Q: The target is bacterial leucyl/phenylalanyl-tRNA--protein transferase: MTRTILSPELLLNAYRQGIFPMADERGEIGWYEPLRRAIIPLDERFHVPRRLARTVRAGVFTVTFDTAFEEVIRGCAEPAPGRETTWISPEIIRAYTELHRLGYAHSVECWRDGQLAGGLYGVAIGGLFAGESMFHRVRDASKVALVHLVERLRHGGFVLLDSQFIVGPHMLQFGTIEIPRSEYHRLLRQALAVRAVW

The starting minibinder is: FMIETLLGLFEKKARRFLKLLKEYEKEKSPEIFAKMKKTYYFMKMVYNGLKLNPKIFDVSKKELKEFKKTLKEFKKELKEIKKQM

Here is the predicted structure of the unmutated complex.
């Protein structure tokens, strides 16, 4: 059985084409390009519900970037109540940790009482940030991570935040929209020409 | 890239579950049972993703109902095997 090795070049090539990998229960890598994409707007359409805005302002979590990438991706891979398995295999963890060392993959960490309460990770290419996964151990931690991600992306001049298939109904409250694959490709080509700063 | 779909993935894993069930009926192996459980929970995760984002994955309500029925049948098989252990 030949297993796919996820090199940095292979992964970056996939993202530039709007393609992303997932592992099955055997650890085998599949490549996916859905007919519609979910994106999170970085303009005024991005919405933060009042209760969450209060949590952010209250400073319940200490928020950092890139200080614990491997802990964040492993947290995203952990089974949880109601989710007994994951798309994130050991090979995906290794490959994205390598992308992080190369400066392409990034994490947002939410800390409470000195412990990792939640976070998210994704891949930055030009003006694109491709959000990969998030997790929480404390209520709201992943959502607080998302709010801080958007603020950072805006400041850095990013123009496209792709949430792929990881967005559930609870992400609609942030103003997430679904667009056809053809429209995503137009936005992606524009984003790849942008020199955003992480 | 050989592009896959979540619909196709669900169906592929349903066939794998049934193949493992046939193997279990011949051999009664705890190892085969563990593989069946892994396959079932992976299918459940795929189903939940399809259900939460049907337009993204172009899945119909009819297809979702069929997949839910399949998951219920497979869960029943797993429960019956567990009783025998």
């Amino acid at each position: 059985m030949t297993r796919t090795i996820l090199s940095p070049e292979l992964l970056l090539n996939a993202y530039r084409q709007g393609i992303f990998p997932m592992a099955d229960e055997r650890g085998e890598i599949g490549w996916y390009e859905p007919l519609r994409r979910a994106i999170i707007p970085l303009d005024e359409r991005f919405h933060v519900p009042r209760r969450l805005a209060r949590t952010v302002r209250a400073g319940v979590f200490t928020v950092t970037f890139d200080t614990a990438f491997e802990e964040v991706i492993r947290g995203c891979a952990e089974p949880a109540p109601g989710r007994e398995t994951t798309w994130i295999s050991p090979e995906i963890i290794r490959a994205y940790t390598e992308l992080h060392r190369l400066g392409y993959a990034h994490s947002v960490e939410c800390w409470r009482d000195g412990q990792l309460a939640g976070g998210l990770y994704g891949v930055a290419i030009g003006g694109l940030f491709a959000g990969e996964s998030m997790f929480h151990r404390v209520r709201d931690a992943s959502k607080v991570a998302l709010v801080h991600l958007v603020e950072r992306l805006r400041h850095g001049g990013f123009v496209l935040l792709d949430s792929q298939f990881i967005v559930g109904p609870h992400m609609l409250q942030f103003g997430t929209i679904e667009i056809p694959r053809s429209e995503y490709h137009r936005l992606l080509r524009q984003a790849l020409a942008v020199r955003a700063v992480w | 890239f050989m592009i896959e779909t979540l619909l196709g993935l669900f169906e592929k894993k349903a066939r794998r579950f049934l193949k493992l069930l046939k193997e279990y009926e011949k051999e009664k192996s705890p190892e085969i049972f563990a593989k069946m459980k892994k396959t079932y929970y992976f299918m459940k995760m795929v189903y939940n993703g399809l259900k939460l984002n049907p337009k993204i994955f172009d899945v119909s309500k009819k297809e979702l109902k069929e997949f839910k029925k399949t998951l219920k049948e497979f869960k029943k098989e797993l429960k019956e095997i567990k009783k025998q252990m």

All structures and outcomes here are computed predictions about the interface, not measurements.

The first round changes binder Phe1 to Arg and Glu4 to Gln. Phe1 packs against target Leu10, Ala14, Ile19 and Trp31, while Glu4 hydrogen-bonds to Trp31 and Tyr32. Is this a poorer binder than the template, the best design so far?

A: Yes, it is predicted to be poorer. Gln4 keeps both hydrogen bonds, but Arg1 touches only Trp31. A charged side chain may suit this hydrophobic patch badly, though neither substitution is isolated.

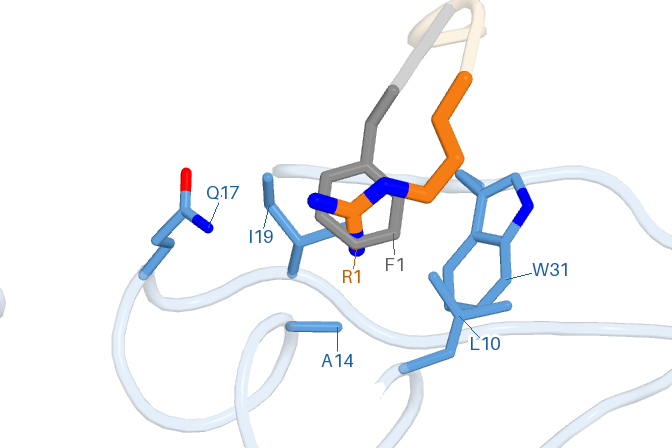
Phe1 to Arg near target Leu10, Ala14, Ile19 and Trp31, with the old side chain gray, the new orange and target residues blue. Throughout, dashed lines are the polar contacts of just the one model drawn; the text goes by what most predictions agree on, which may be fewer bonds.

Q: At the same binder positions, are Phe1 to Val and Glu4 to Phe worth pursuing?

A: No, predicted binding is far worse. Val1 reaches only target Trp31, and Phe4 cannot form the side-chain hydrogen bond to Tyr32. The losses may add up.

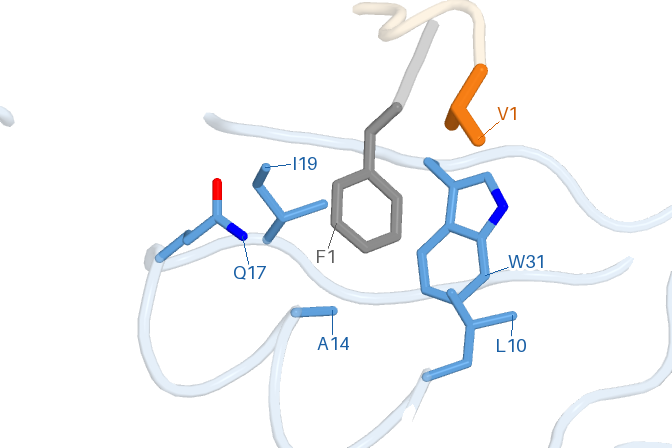
Phe1 to Val near target Leu10, Ala14, Ile19 and Trp31.

Q: Next come Leu6 to Met and Lys13 to Arg, in the binder's first helix. Leu6 touches target Tyr32, and Lys13 forms salt bridges with Asp24 and Glu25. Up, down or flat?

A: Up, in the prediction, and both enter the template. Met6 reaches target Met22 and Trp87 as well as Tyr32, while Arg13 keeps the salt bridges but approaches the positive Arg26. Methionine's longer, flexible chain plausibly helps by filling more hydrophobic surface.

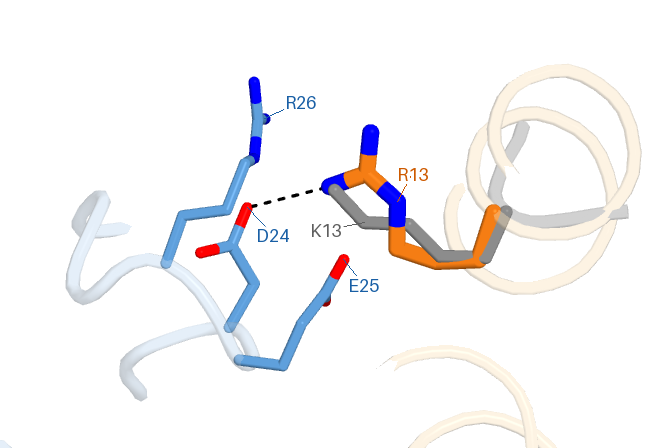
Lys13 to Arg beside target Asp24, Glu25 and Arg26.

Q: Do Met6 to Leu and Met45 to Leu improve on that? The first undoes a recent change, and Met45, in the binder's second helix, rests on target Thr85, Thr86 and Trp87.

A: No, they are a large predicted step backward. The binder shifts, Leu6 retains only Trp87, and Leu45 finds no stable partner. Losing Met6's reach may unsettle the fit, but the blame cannot be divided.

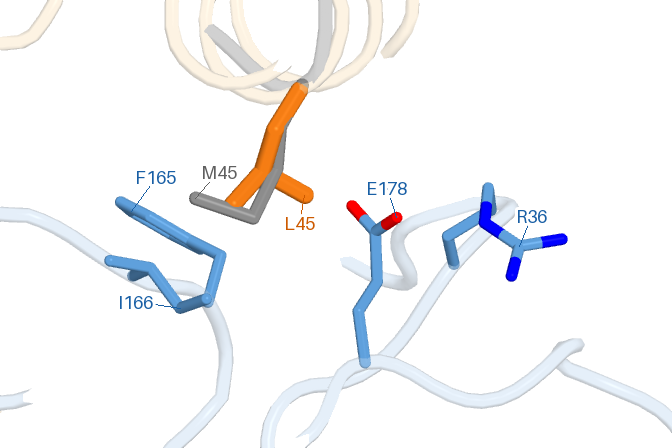
Met45 to Leu, with the old binder laid onto the new pose, near target Arg36, Phe165, Ile166 and Glu178.

Q: In the binder's loop, Lys55 grazes target Arg36 and Glu178, and Ile56 nestles among Pro34, Arg36, Ala38, Phe165 and Glu178. Do Lys55 to Arg and Ile56 to Trp make a poorer binder?

A: Yes, the model rates it poorer. Arg55 gains a salt bridge to target Glu178, but Trp56 packs only against Pro34, despite an extra backbone hydrogen bond. Tryptophan is probably too bulky for isoleucine's niche.

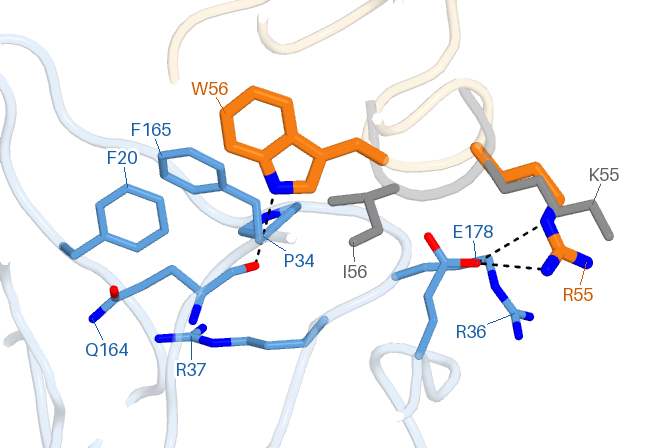
Ile56 to Trp and Lys55 to Arg near target Pro34, Arg36, Phe165 and Glu178.

Q: Are Met45 to Ile and Ile56 to Gln worth pursuing? They alter the binder's contacts with target Thr85 to Trp87 and with that niche.

A: No, binding is predicted to be far worse, with no reliable placement on the target. Branching at 45 or polarity at 56 could be responsible.

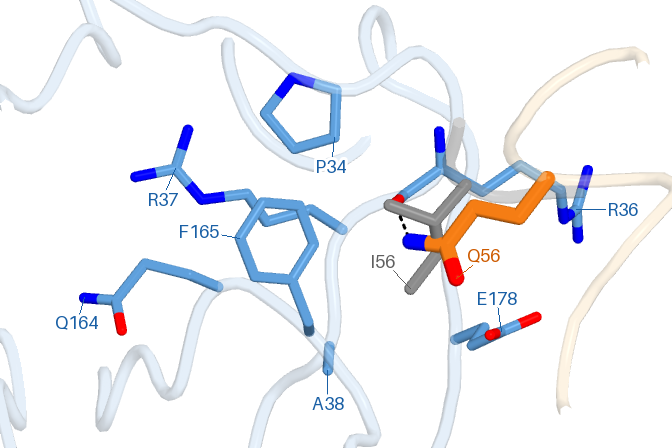
Ile56 to Gln near target Pro34, Arg36, Ala38 and Phe165.

Q: Binder Ile3 lies against target Ile19, Trp31 and Glu33, and Met45 against Thr85 to Trp87. With Ile3 to Phe and Met45 to Gln, is binding up, down or flat?

A: Sharply down, as computed. The binder's position is too uncertain to read contacts, so crowding at 3 and lost hydrophobic packing at 45 are only guesses.

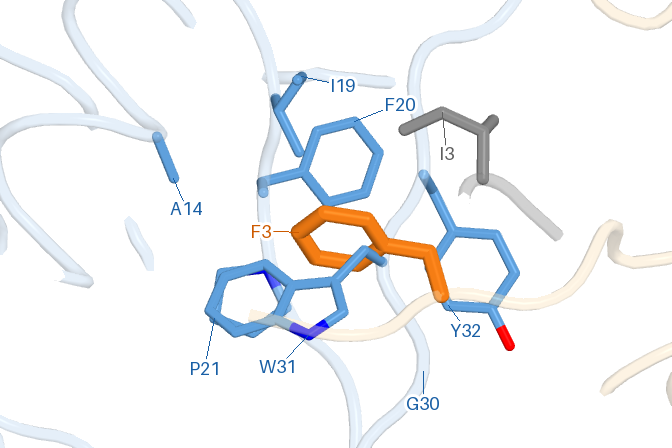
Ile3 to Phe, with the variant laid onto the earlier pose, near target Ile19, Trp31 and Tyr32.

Q: Binder Thr39 hydrogen-bonds to target Glu25, and Lys55 brushes Arg36 and Glu178. Are Thr39 to Ile and Lys55 to Val an improvement?

A: No, predicted binding falls a long way, and no dependable complex emerges. Both put hydrophobic groups beside charged target residues, which may be costly.

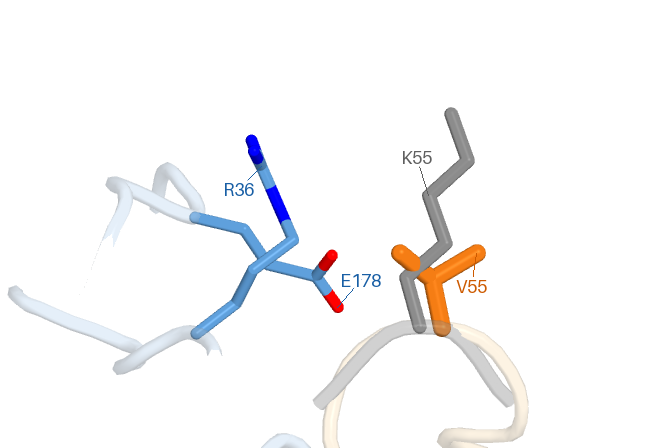
Lys55 to Val near target Arg36 and Glu178.

Q: Do Lys44 to Tyr and Ile56 to Trp give a poorer binder? Lys44 only skims target Glu84, while Ile56 fills its niche by Phe165.

A: Yes, far poorer in the prediction, with no trustworthy docking. Tryptophan at 56 is again suspect, and tyrosine removes a positive charge near Glu84.

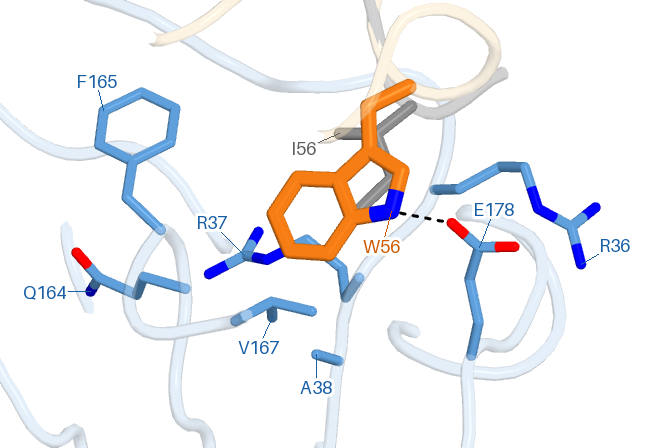
Ile56 to Trp near target Arg36, Ala38, Phe165 and Glu178.

Q: Binder Val46 touches target Trp87, and Phe57 touches Pro34 and Phe165. Are Val46 to Tyr and Phe57 to Leu worth pursuing?

A: No, they are expected to bind far worse, and the model cannot place the binder with confidence. Tyr46 may crowd Trp87, or Leu57 may lose useful aromatic packing.

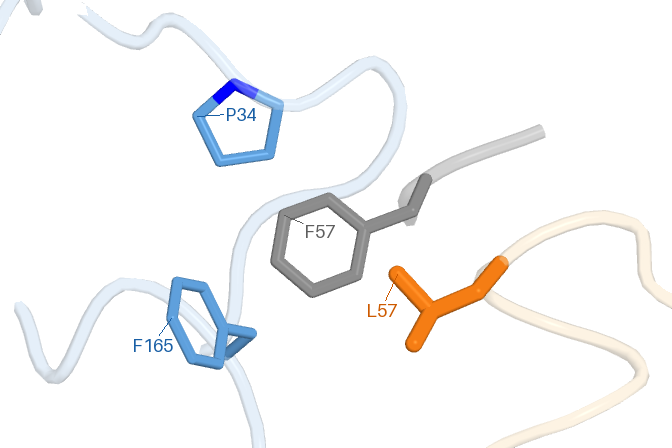
Phe57 to Leu beside target Pro34 and Phe165.

Q: Binder Arg13 pairs with target Asp24 and Glu25. Asn53 packs against Phe165 and Ile166 and hydrogen-bonds to the latter's backbone. Up, down or flat for Arg13 to Lys and Asn53 to Met?

A: Far down, by prediction. Lys13 preserves both salt bridges, whereas Met53 loses the hydrogen bond and merely grazes target Val167. That makes Asn53 the likelier loss, since exposed backbone favors a polar partner.

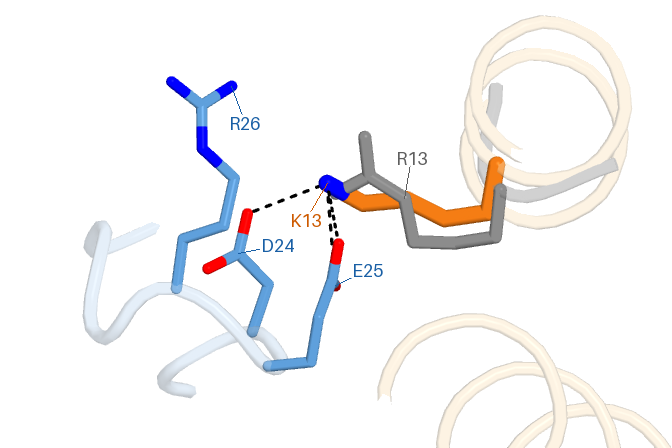
Arg13 to Lys beside target Asp24, Glu25 and Arg26.

Q: Is Arg13 to Lys with Lys55 to Arg an improvement? The old residues salt-bridge target Asp24 and Glu25 and lightly touch Arg36 and Glu178, respectively.

A: Yes, a predicted improvement, and both join the template. Lys13 keeps its salt bridges without the close approach to target Arg26. Arg55 packs against Arg36 despite their like charges and forms a salt bridge with Glu178. Better charge pairing at either site could explain the gain, and the result strengthens the earlier suspicion of Trp56 and Met53.

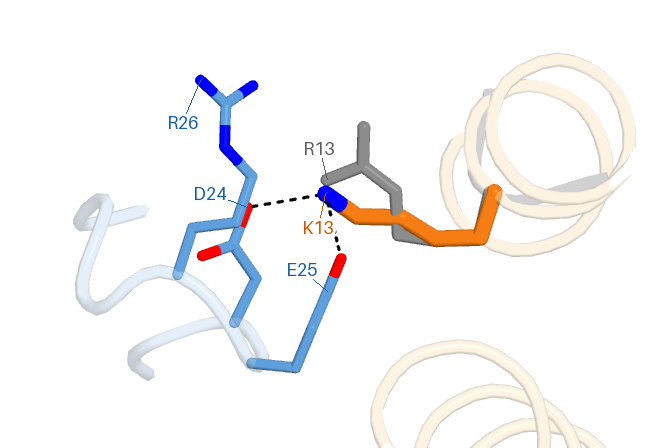
Arg13 to Lys near target Asp24, Glu25 and Arg26.

Q: Binder Phe1 still covers target Leu10, Ala14, Ile19 and Trp31, and Met45 covers Thr85 to Trp87. Do Phe1 to Pro and Met45 to Leu make a poorer binder?

A: No, it is predicted to be about equivalent, so the template stays. Pro1 touches only Trp31, while Leu45 keeps methionine's partners and adds target Arg83. Either Phe1's extra contacts are dispensable or Leu45 compensates.

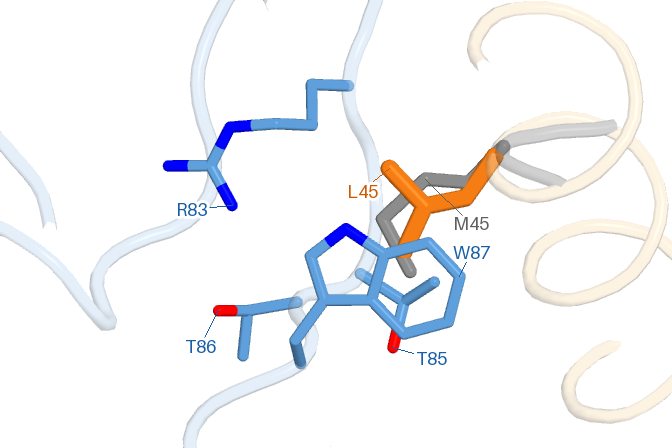
Met45 to Leu beside target Arg83, Thr85, Thr86 and Trp87.

Q: Are Ile56 to Glu and Asp58 to Trp worth pursuing? Binder Ile56 occupies the niche by target Ala38 and Phe165, and Asp58 touches Leu35.

A: No, computed binding is far worse. Trp58 gains no new partner. Glu56 hydrogen-bonds to the backbone of target Arg36 but loses Ala38, Phe165 and Glu178, and binder Arg55 loses its salt bridge. An acid probably suits this partly hydrophobic spot near Glu178 poorly.

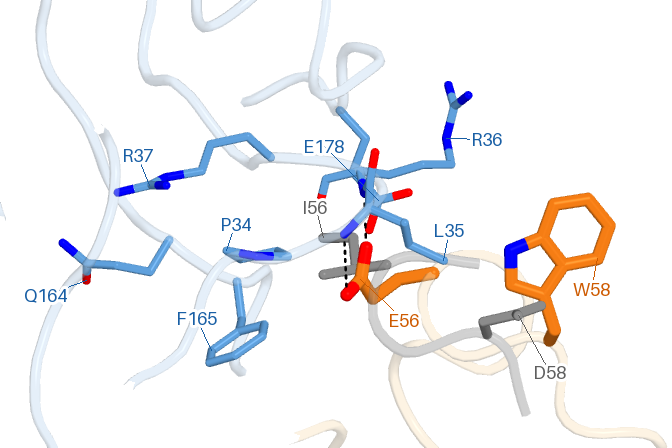
Ile56 to Glu and Asp58 to Trp near target Pro34, Leu35, Arg36 and Glu178.

Q: Up, down or flat for Phe1 to Met and Met45 to Leu, again replacing the binder's contacts around target Trp31 and Trp87?

A: Roughly flat in the prediction, leaving the template unchanged. Met1 touches only Trp31, and Leu45 again adds target Arg83. Leucine seems tolerable here, which points to the loss of Met6 in the earlier pairing.

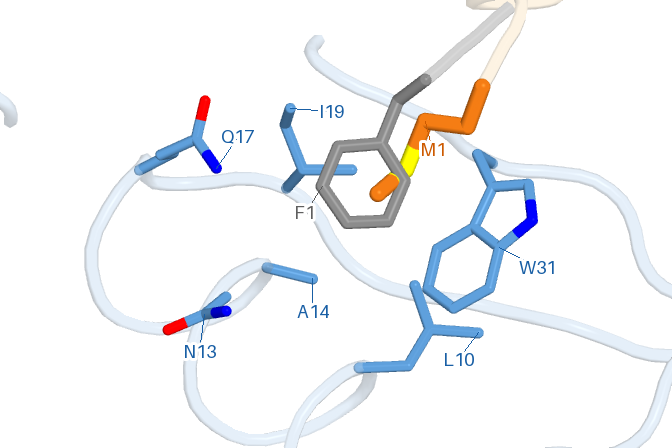
Phe1 to Met near target Leu10, Ala14, Ile19 and Trp31.

Q: Which design is best overall, and what does this target want?

A: The best carries Leu6 to Met and Lys55 to Arg, and is predicted to bind far better than the start, with a confidently modelled interface: FMIETMLGLFEKKARRFLKLLKEYEKEKSPEIFAKMKKTYYFMKMVYNGLKLNPRIFDVSKKELKEFKKTLKEFKKELKEIKKQM

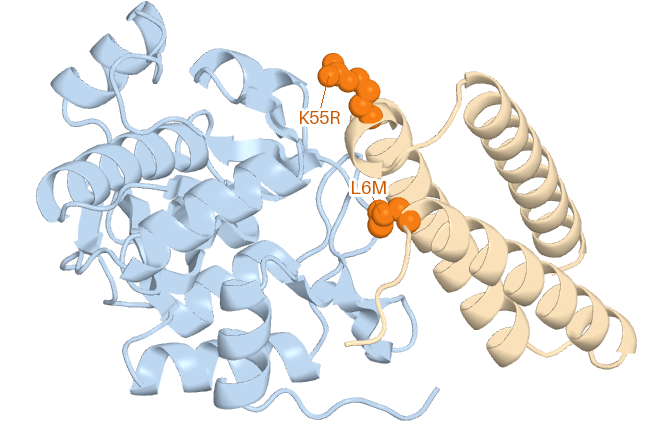
The final complex, with the target pale blue, the binder pale orange and side chains that differ from the start as orange spheres.

The predictions favor hydrophobic binder residues around the target's two tryptophans: Ile3 by Trp31, and Met6, Phe42, Val46 and Met or Leu at 45 by Trp87. Position 1 can be Phe, or Pro or Met when accompanied by Leu45. They favor positive side chains facing the target's acids: Lys13 at Asp24 and Glu25, Lys44 at Glu84 and Arg55 at Glu178. In the binder's loop, they favor Asn53 bonding to the backbone of target Ile166, with Ile56 and Phe57 against Pro34 and Phe165.

They argue against bulky or polar residues at 56, and against trading hydrogen bonds or salt bridges for hydrophobic groups. Because substitutions come in pairs, each single-position preference remains an inference.